# Fitting a minibinder to a GAF domain protein

An aspartate stands out at this site, a negative charge beside a largely hydrophobic surface. The target is a GAF domain-containing protein from Actinomycetes, and the binder has 63 residues. Every structure and binding effect here is inferred by computation, not observed.

Target: MSLGSAELADLAASTCAPGDRALSMLESLRRRVPFDAAWLALADPGSSVGYASLASVDLPQGTERYLLGPRMAHDIEQTGTNRARPPLSPSDLPYPAETLPTWAECLHPAGFHEALAVALFDGQRHVGFLALLSEATRPPDAAVRRELQQLTPLLTRGADPMRPLAAAARVVGGAAAGIALCCSGAQLPVPGLPDDALLVDGSPVVTIARS

Starting binder: SKTIYDEIPSVIWKLIKEDGSYNFLLIEFDKKDKKNPFKPKKAYIIDPKGKKKEISLSEIPLN

Structure prediction before any mutation:
Amino acid sequence: MSLGSAELADLAASTCAPGDRALSMLESLRRRVPFDAAWLALADPGSSVGYASLASVDLPQGTERYLLGPRMAHDIEQTGTNRARPPLSPSDLPYPAETLPTWAECLHPAGFHEALAVALFDGQRHVGFLALLSEATRPPDAAVRRELQQLTPLLTRGADPMRPLAAAARVVGGAAAGIALCCSGAQLPVPGLPDDALLVDGSPVVTIARS
Amino acid sequence: SKTIYDEIPSVIWKLIKEDGSYNFLLIEFDKKDKKNPFKPKKAYIIDPKGKKKEISLSEIPLN
């Protein structure tokens, strides 16, 4: 583990408020993977646009508001960057970036010309989305892409709001499955545990728990 | 900002005992501490027949 990875691992394990932790992780990341601005968002199944901002660094006024809107969410889905295991640059697209409204209406006018975007996953669960923005026009080199990819597990663990429940599962004696119950009625599986037929919507135990 | 994760009042665990039988552990969270939003406030055991019994936090089964 490199020196920068050790710092990031310590920050990811810290107990400060999630947004403060995320901001500290982005500032630590900046020393290894250069960027002019950053946006770290959670994939939020309760959001109508699918994402909620967790932290940002040096985004111009109004840019973060635009990225929280429906056009960014649509562009993420259209480009498949919410499924991108290696970090992706707009230069990887088979068409000019300005054909996407987010680039034409927001990022280019704000002075950004390059980016690395990566989806954050815990197993199959889409935890969040990271966009690192640059004013440079030259695409990121392979070494920078590899470094970001190697650091995404630490970024994911530090950003994942379900991480404390996954940690609790390892301490609770005999925990074989678990679900979190949301006020909305949604159910979120505890990471790292299998699904269980008794822990589904409408089951007797879930009905009793909601009472 | 508000997310679905800010609105998680509880978790249910399925617990497998050493004899192979199971219970459920329901934990209700104390939502006052934003630094620790999953801090337990109350705990209950729910048996396979659906009988719910409050237990103290010190009685939560631990590895």

The binder's first strand pairs with the target's backbone, and its Lys14 meets that aspartate, target Asp196. Each mutant is built on the best design so far, the baseline, and compared with it. Mutated residues always belong to the binder, and their contact partners to the target.

## 1. Y5N + L15H + F29L

Tyr5 rests on target Pro161, Met162 and Leu188 and hydrogen-bonds to the Ala43 backbone. Leu15 lies against Gly174 and Ala175, and Phe29 against Leu165. What happens when all three change?

Result: Predicted affinity falls sharply. Asn5 and Leu29 have no stable partner, and His15 only grazes Gly173. Lost hydrophobic packing is the likely cause, though no single mutation can be blamed.

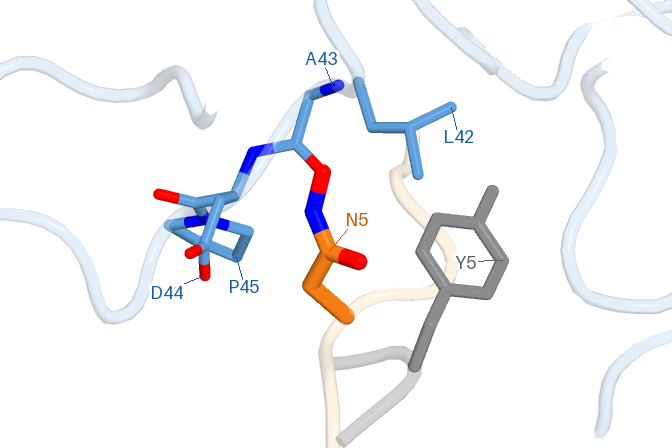
Y5N near target Leu42 to Pro45, with the old binder laid onto the new pose (old side chain gray, new orange, target blue). Here and below, any dashes link polar atoms that lie close in one sampled model; the text goes by what most predictions agree on, which may be fewer bonds.

## 2. K2M + I8D + L15I

Lys2 brushes target Asp44, Ile8 contacts Ala180, and Leu15 covers Gly174 and Ala175. How does this set fare?

Result: The mutant ranks lower. Ile15 keeps both partners, Met2 has none, and Asp8 leaves Ala180 and hardly reaches Cys183. A carboxylate probably suits this nonpolar patch poorly.

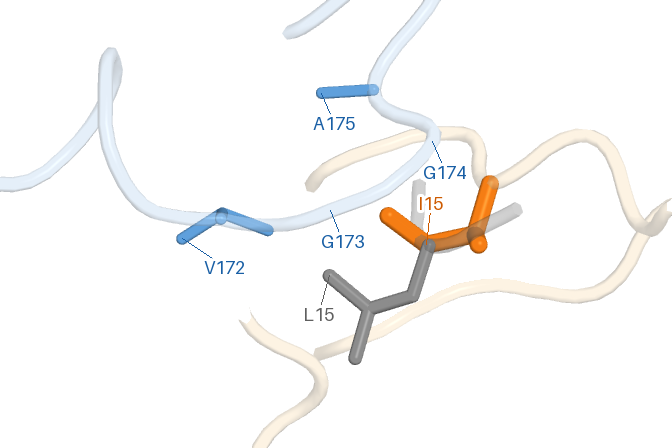
L15I beside target Val172, Gly173, Gly174 and Ala175.

## 3. I12W + L15Q + P61S

Ile12 sits among target Ile179, Leu181, Leu199, Val206 and Ala209. Leu15 touches Gly174 and Ala175, and Pro61 bonds backbone to backbone with Gly173. What follows from a larger ring and two polar residues?

Result: The modelled interface deteriorates badly. Trp12 keeps its backbone bond to Ile179 and reaches Val205, but stops packing against Ile179 and Leu181, suggesting it is too bulky. Gln15 bonds to Gly173, while Ser61 loses that link.

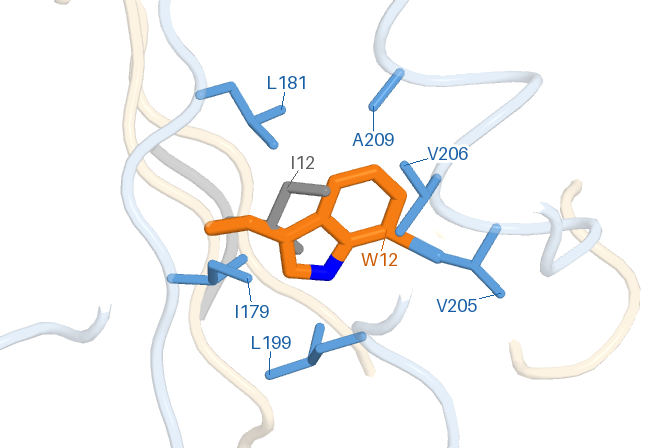
I12W among target Ile179, Leu181, Leu199, Val205, Val206 and Ala209.

## 4. W13F

Trp13 touches target Ala168, Ala169, Gly178, Val190 and Leu193. What does a smaller ring do here?

Result: The mutation is predicted to boost binding, and Phe13 enters the baseline. It retains Ala169 and Leu193, while binder Ile8 shifts from Ala180 to Leu188. The contacts alone do not explain the gain; perhaps phenylalanine fits with less strain.

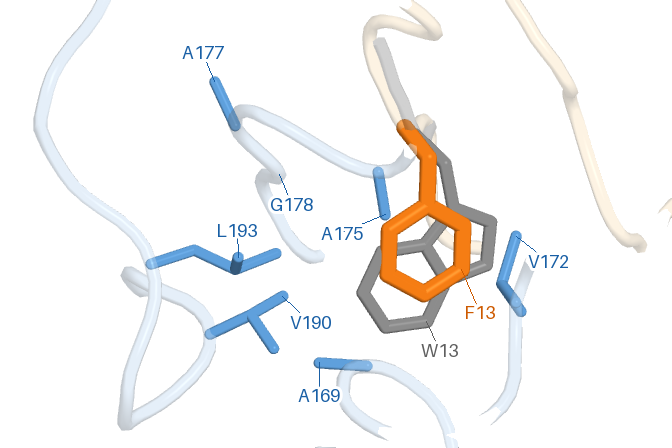
W13F with target Ala169, Val172, Gly178, Val190 and Leu193.

## 5. Y5A + P9A + K35Y

Tyr5 contacts target Leu42, Ala43, Pro161, Met162 and Leu188. Pro9 lies on Cys182 and Cys183, and Lys35 on Cys16. Where do two alanines and a new tyrosine leave us?

Result: This mutant is less likely to bind, by the model. Ala5 retains only Pro161, and binder Ile4 lets go of Asp44. These losses seem to outweigh Ala9's new backbone bond to Leu181 and Tyr35's contact with Ala17.

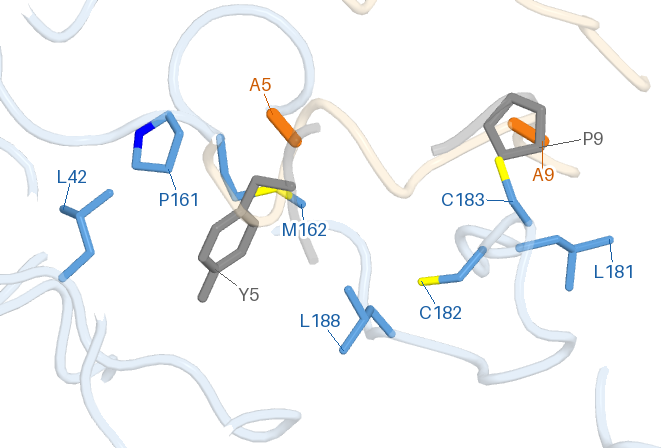
Y5A and P9A near target Leu42, Pro161, Met162, Leu181 to Cys183 and Leu188.

## 6. E54Q

Glu54, on the binder's fourth strand, has no lasting contact with the target. Does its charge matter?

Result: Predicted affinity is essentially unchanged, and the baseline stays. Gln54 also lies outside the interface, which probably explains why.

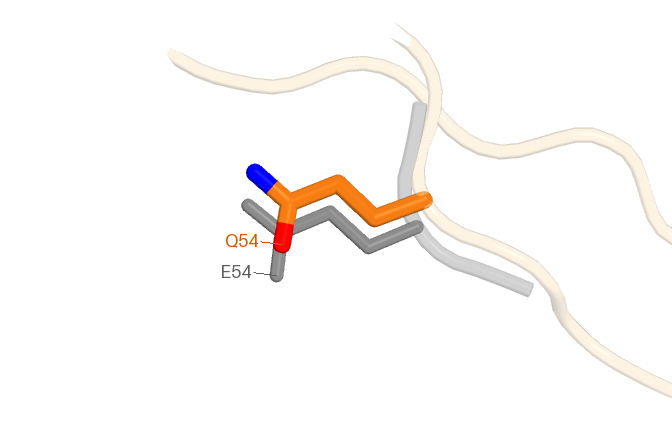
E54Q, with no target residue close enough to draw.

## 7. F13H + F24H + P61V

Phe13 meets target Ala169 and Leu193, Phe24 covers Leu198, Leu199 and Val205, and Pro61 bonds to Gly173. Can histidine stand in for phenylalanine, with valine replacing the proline?

Result: The mutant ranks far lower. His13 loses Leu193, and His24 keeps only Val205; polar rings are probably poor partners for these leucines. Val61 also detaches, and binder Asn63 loses its bonds to Arg170 and Val171.

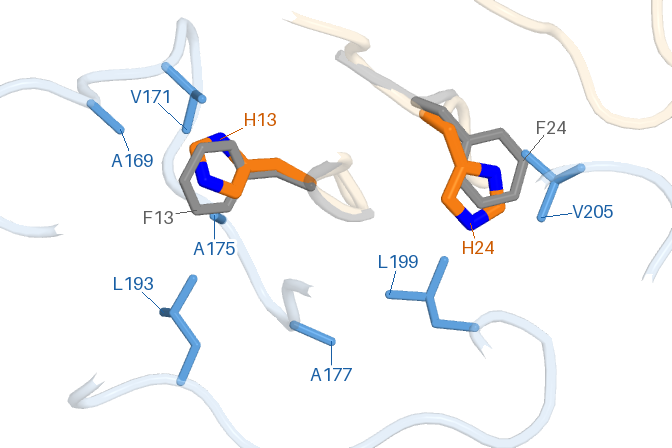
F13H and F24H near target Ala169, Ala175, Leu193, Leu199 and Val205.

## 8. V11Y + L26Y + G50Y

Val11 touches target Ala180, Leu26 touches Ala209, and Gly50 skims Ile208. What do three tyrosines bring?

Result: They are predicted to diminish binding greatly. Yet Tyr11 adds Leu165, Ala168 and Val190, Tyr26 bonds to the Ala209 backbone, and Tyr50 reaches Pro204 and Val205. These contacts do not account for the decline, though crowding or strain in the binder might.

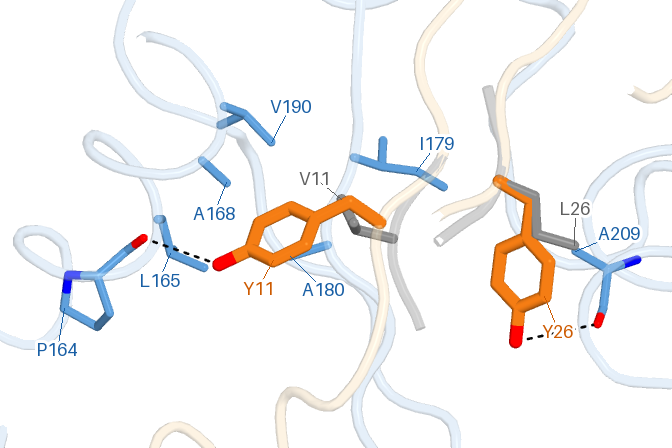
V11Y and L26Y near target Leu165, Ala168, Ala180, Val190 and Ala209.

## 9. T3W + F13R + K14V

Thr3 rests on target Ala52, and Phe13 on Ala169 and Leu193. Lys14 forms the salt bridge with Asp196 and backbone bonds with Ala176 and Ala177. How does the complex respond?

Result: Predicted affinity falls steeply, and the model cannot place the binder reliably, so new contacts cannot be read. Plausibly, arginine puts charge into a hydrophobic spot just as valine removes the salt bridge.

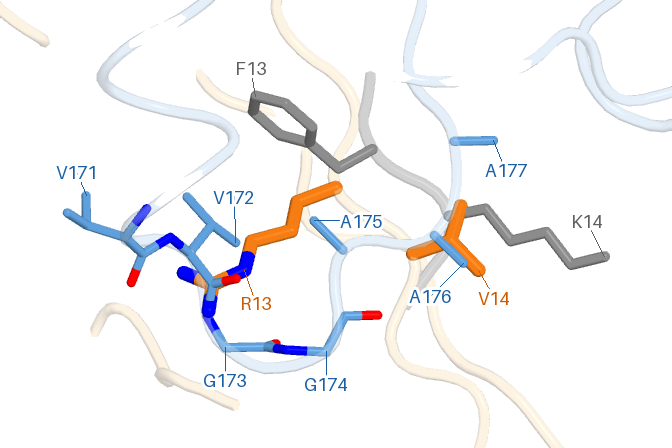
F13R and K14V near target Val171 to Ala177, with the mutant laid onto the earlier design's pose.

## 10. P9V + S10G + L57F

Pro9 lies on target Cys182 and Cys183, Ser10 pairs with the Leu181 backbone, and Leu57 is outside the interface. What comes of changing all three?

Result: The modelled interface improves, and all three mutations join the baseline. Val9 gains a backbone bond to Leu181, Gly10 keeps its own, and binder Glu7 now bonds to Ser184. Phe57 has no stable partner. Replacing proline frees a backbone NH, which may extend the strand pairing. Still, Ala9 makes the same bond in mutant 5, which ranks lower, and no mutation here is tested alone.

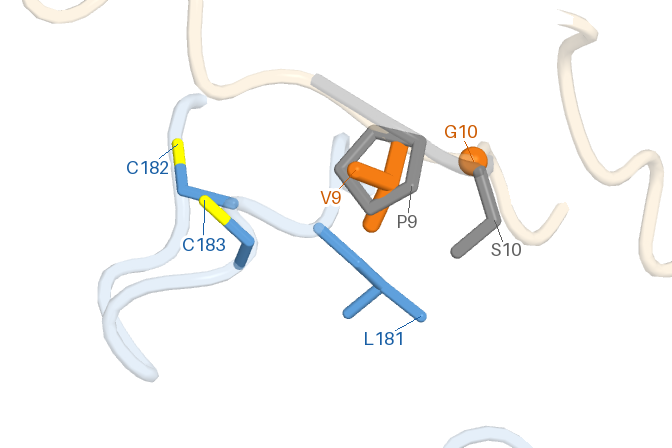
P9V and S10G beside target Leu181, Cys182 and Cys183.

## 11. Y5H + G10V + K35W

Tyr5 still contacts target Leu42, Ala43, Pro161, Met162 and Leu188. Gly10 bonds to Leu181, and Lys35 brushes Cys16 and Ala17. How does this combination compare?

Result: It ranks lower. His5 keeps only Pro161 and Met162, while Val10 adds packing on Leu181 and Trp35 remains marginal. As with asparagine and alanine, the replacement at position 5 seems unable to match tyrosine's reach.

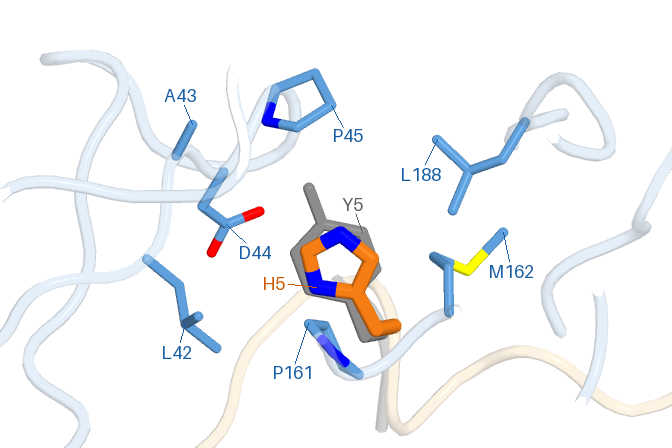
Y5H near target Leu42, Ala43, Pro161, Met162 and Leu188.

## 12. E7S + K14R + I16K

Glu7 touches target Cys182 and bonds to Cys183 and Ser184. Lys14 pairs with Asp196, and Ile16 bonds to Gly174 and leans on Ala176. How much do these side chains matter?

Result: Predicted affinity holds about level, so none is adopted. Ser7 and Lys16 shed side-chain contacts but keep their backbone bonds, and Arg14 preserves the salt bridge. Those retained links may be what counts.

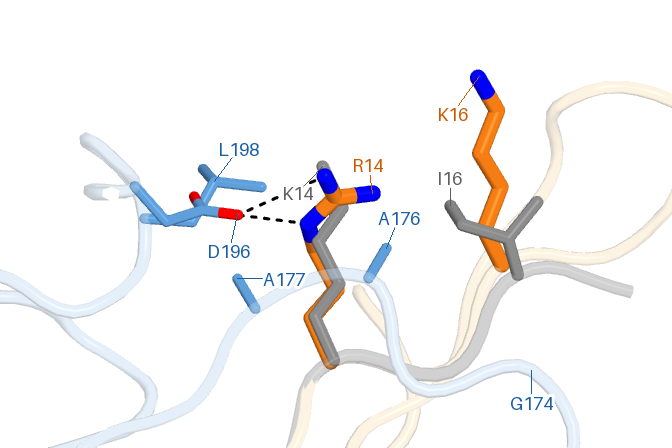
K14R and I16K near target Gly174, Ala176, Ala177, Asp196 and Leu198.

## 13. K34M

Lys34, in a binder loop, only grazes target Ala17 and Pro18. Does an uncharged side chain make a difference?

Result: The mutant ranks about the same, and Lys34 stays. Met34 is just as loosely engaged, suggesting this position contributes little.

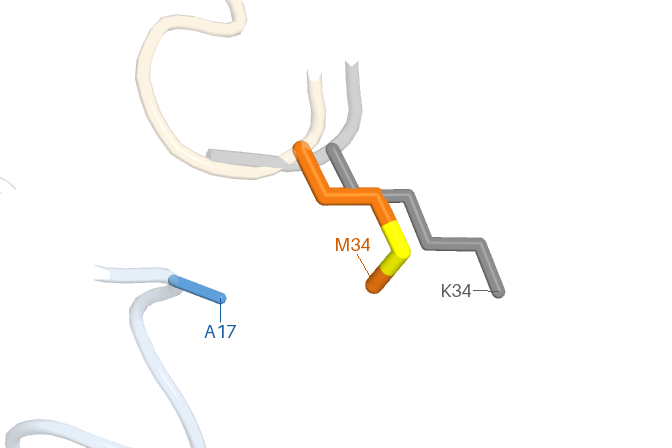
K34M near target Ala17.

## 14. K14R

Lys14 bonds to the backbone of target Ala176 and Ala177 and pairs with Asp196. What does arginine do on its own?

Result: By the model, binding is about as likely as before, and lysine remains. Arg14 keeps the backbone bonds and salt bridge and now lies against Leu198. Either positive side chain appears to serve.

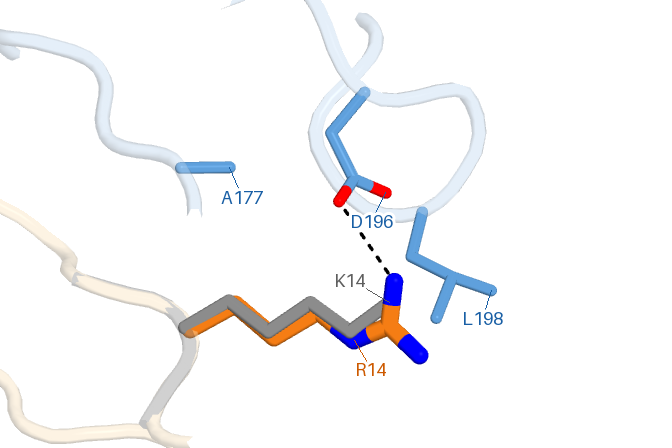
K14R with target Ala177, Asp196 and Leu198.

## 15. V9F

Val9 bonds to target Leu181 and touches Cys183. What does an aromatic ring change?

Result: The modelled interface is about as good, and Val9 stays. Phe9 keeps the bond and spreads onto Leu181, Cys182 and Arg210, while binder Lys52 loses its bonds to Ile208 and Ser211. Gains and losses may cancel.

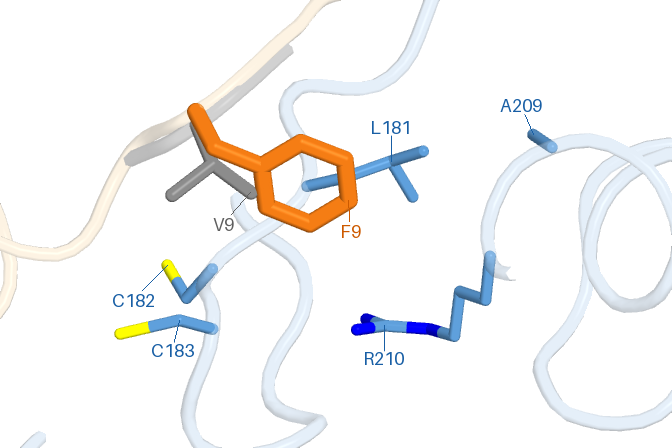
V9F beside target Leu181, Cys182, Cys183, Ala209 and Arg210.

## 16. I8T + L26R + F38L

Ile8 now nestles among target Met162, Leu165, Ala180 and Leu188. Leu26 touches Ala209, and Phe38 covers Pro164 and Leu165. What happens with threonine, arginine and leucine in their places?

Result: Predicted affinity falls. Leu38 keeps its partners and Arg26 adds a bond to the Ala209 backbone, but Thr8 makes only glancing contacts. As with aspartate, a polar residue at position 8 probably gives up useful packing.

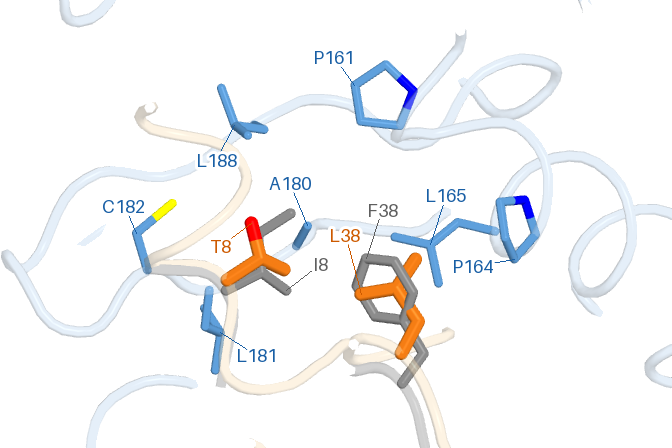
I8T and F38L near target Pro164, Leu165, Ala180, Cys182 and Leu188.

## 17. T3V + E7R + K35L

Thr3 rests on target Ala52, Glu7 engages Cys182 to Ser184, and Lys35 brushes Cys16 and Ala17. What does a charge reversal do alongside two hydrophobic substitutions?

Result: The mutant is much less likely to bind, by the model. Val3 and Leu35 hardly touch the target. Arg7 forms a salt bridge with Asp44, but binder Ile4 loses its backbone bond to that residue and its packing on Gly46 and Cys182. The new pairing may displace the binder's N-terminal loop.

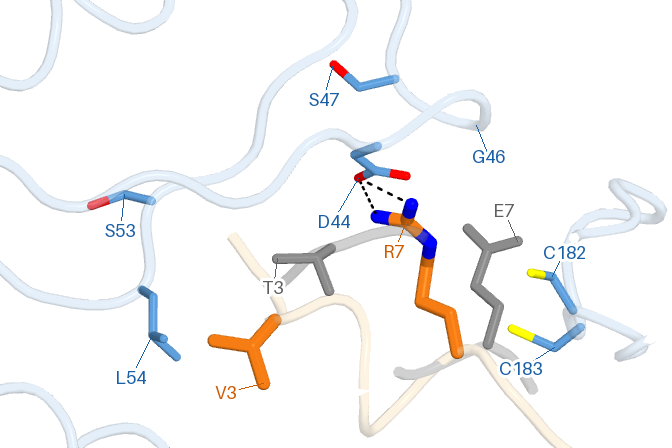
E7R and T3V near target Asp44, Gly46, Ser53, Leu54, Cys182 and Cys183.

## What this target wants

The best design is mutant 10, carrying P9V + S10G + W13F + L57F. It ranks far higher than the start, and its interface is predicted with confidence.

Final binder: SKTIYDEIVGVIFKLIKEDGSYNFLLIEFDKKDKKNPFKPKKAYIIDPKGKKKEISFSEIPLN

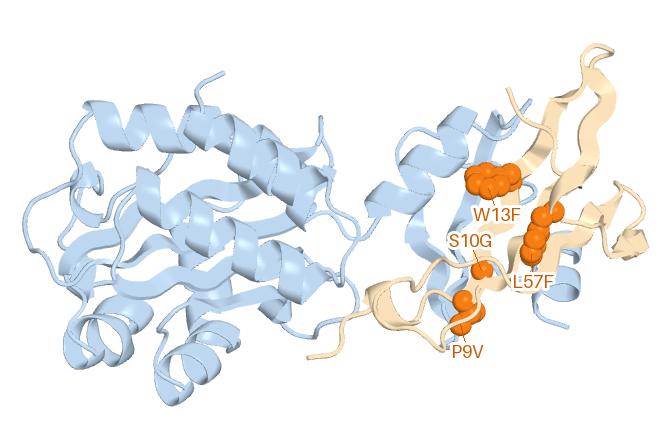
The final complex, with the target pale blue, the binder pale orange and side chains changed from the start as orange spheres.

The predictions favor a binder whose first strand pairs with the target backbone from Gly174 to Leu181, with valine or phenylalanine at position 9 leaving an NH available. Along that strand, they favor isoleucine at 12, phenylalanine over tryptophan at 13, and lysine or arginine at 14 facing target Asp196. Around it, they favor Tyr5 reaching from target Ala43 to Leu188, hydrophobic Ile8 and Phe24, and Pro61 holding the tail against target Gly173. Binder positions 16, 34 and 54 tolerate the substitutions tried.

The predictions disfavor mutants that shrink Tyr5, put polar groups at 8, 13 or 24, add large rings at 11 or 12, or place arginine at 7. These warnings come from combined mutations, so each is an inference. On this target, extra contacts alone do not ensure better predicted binding.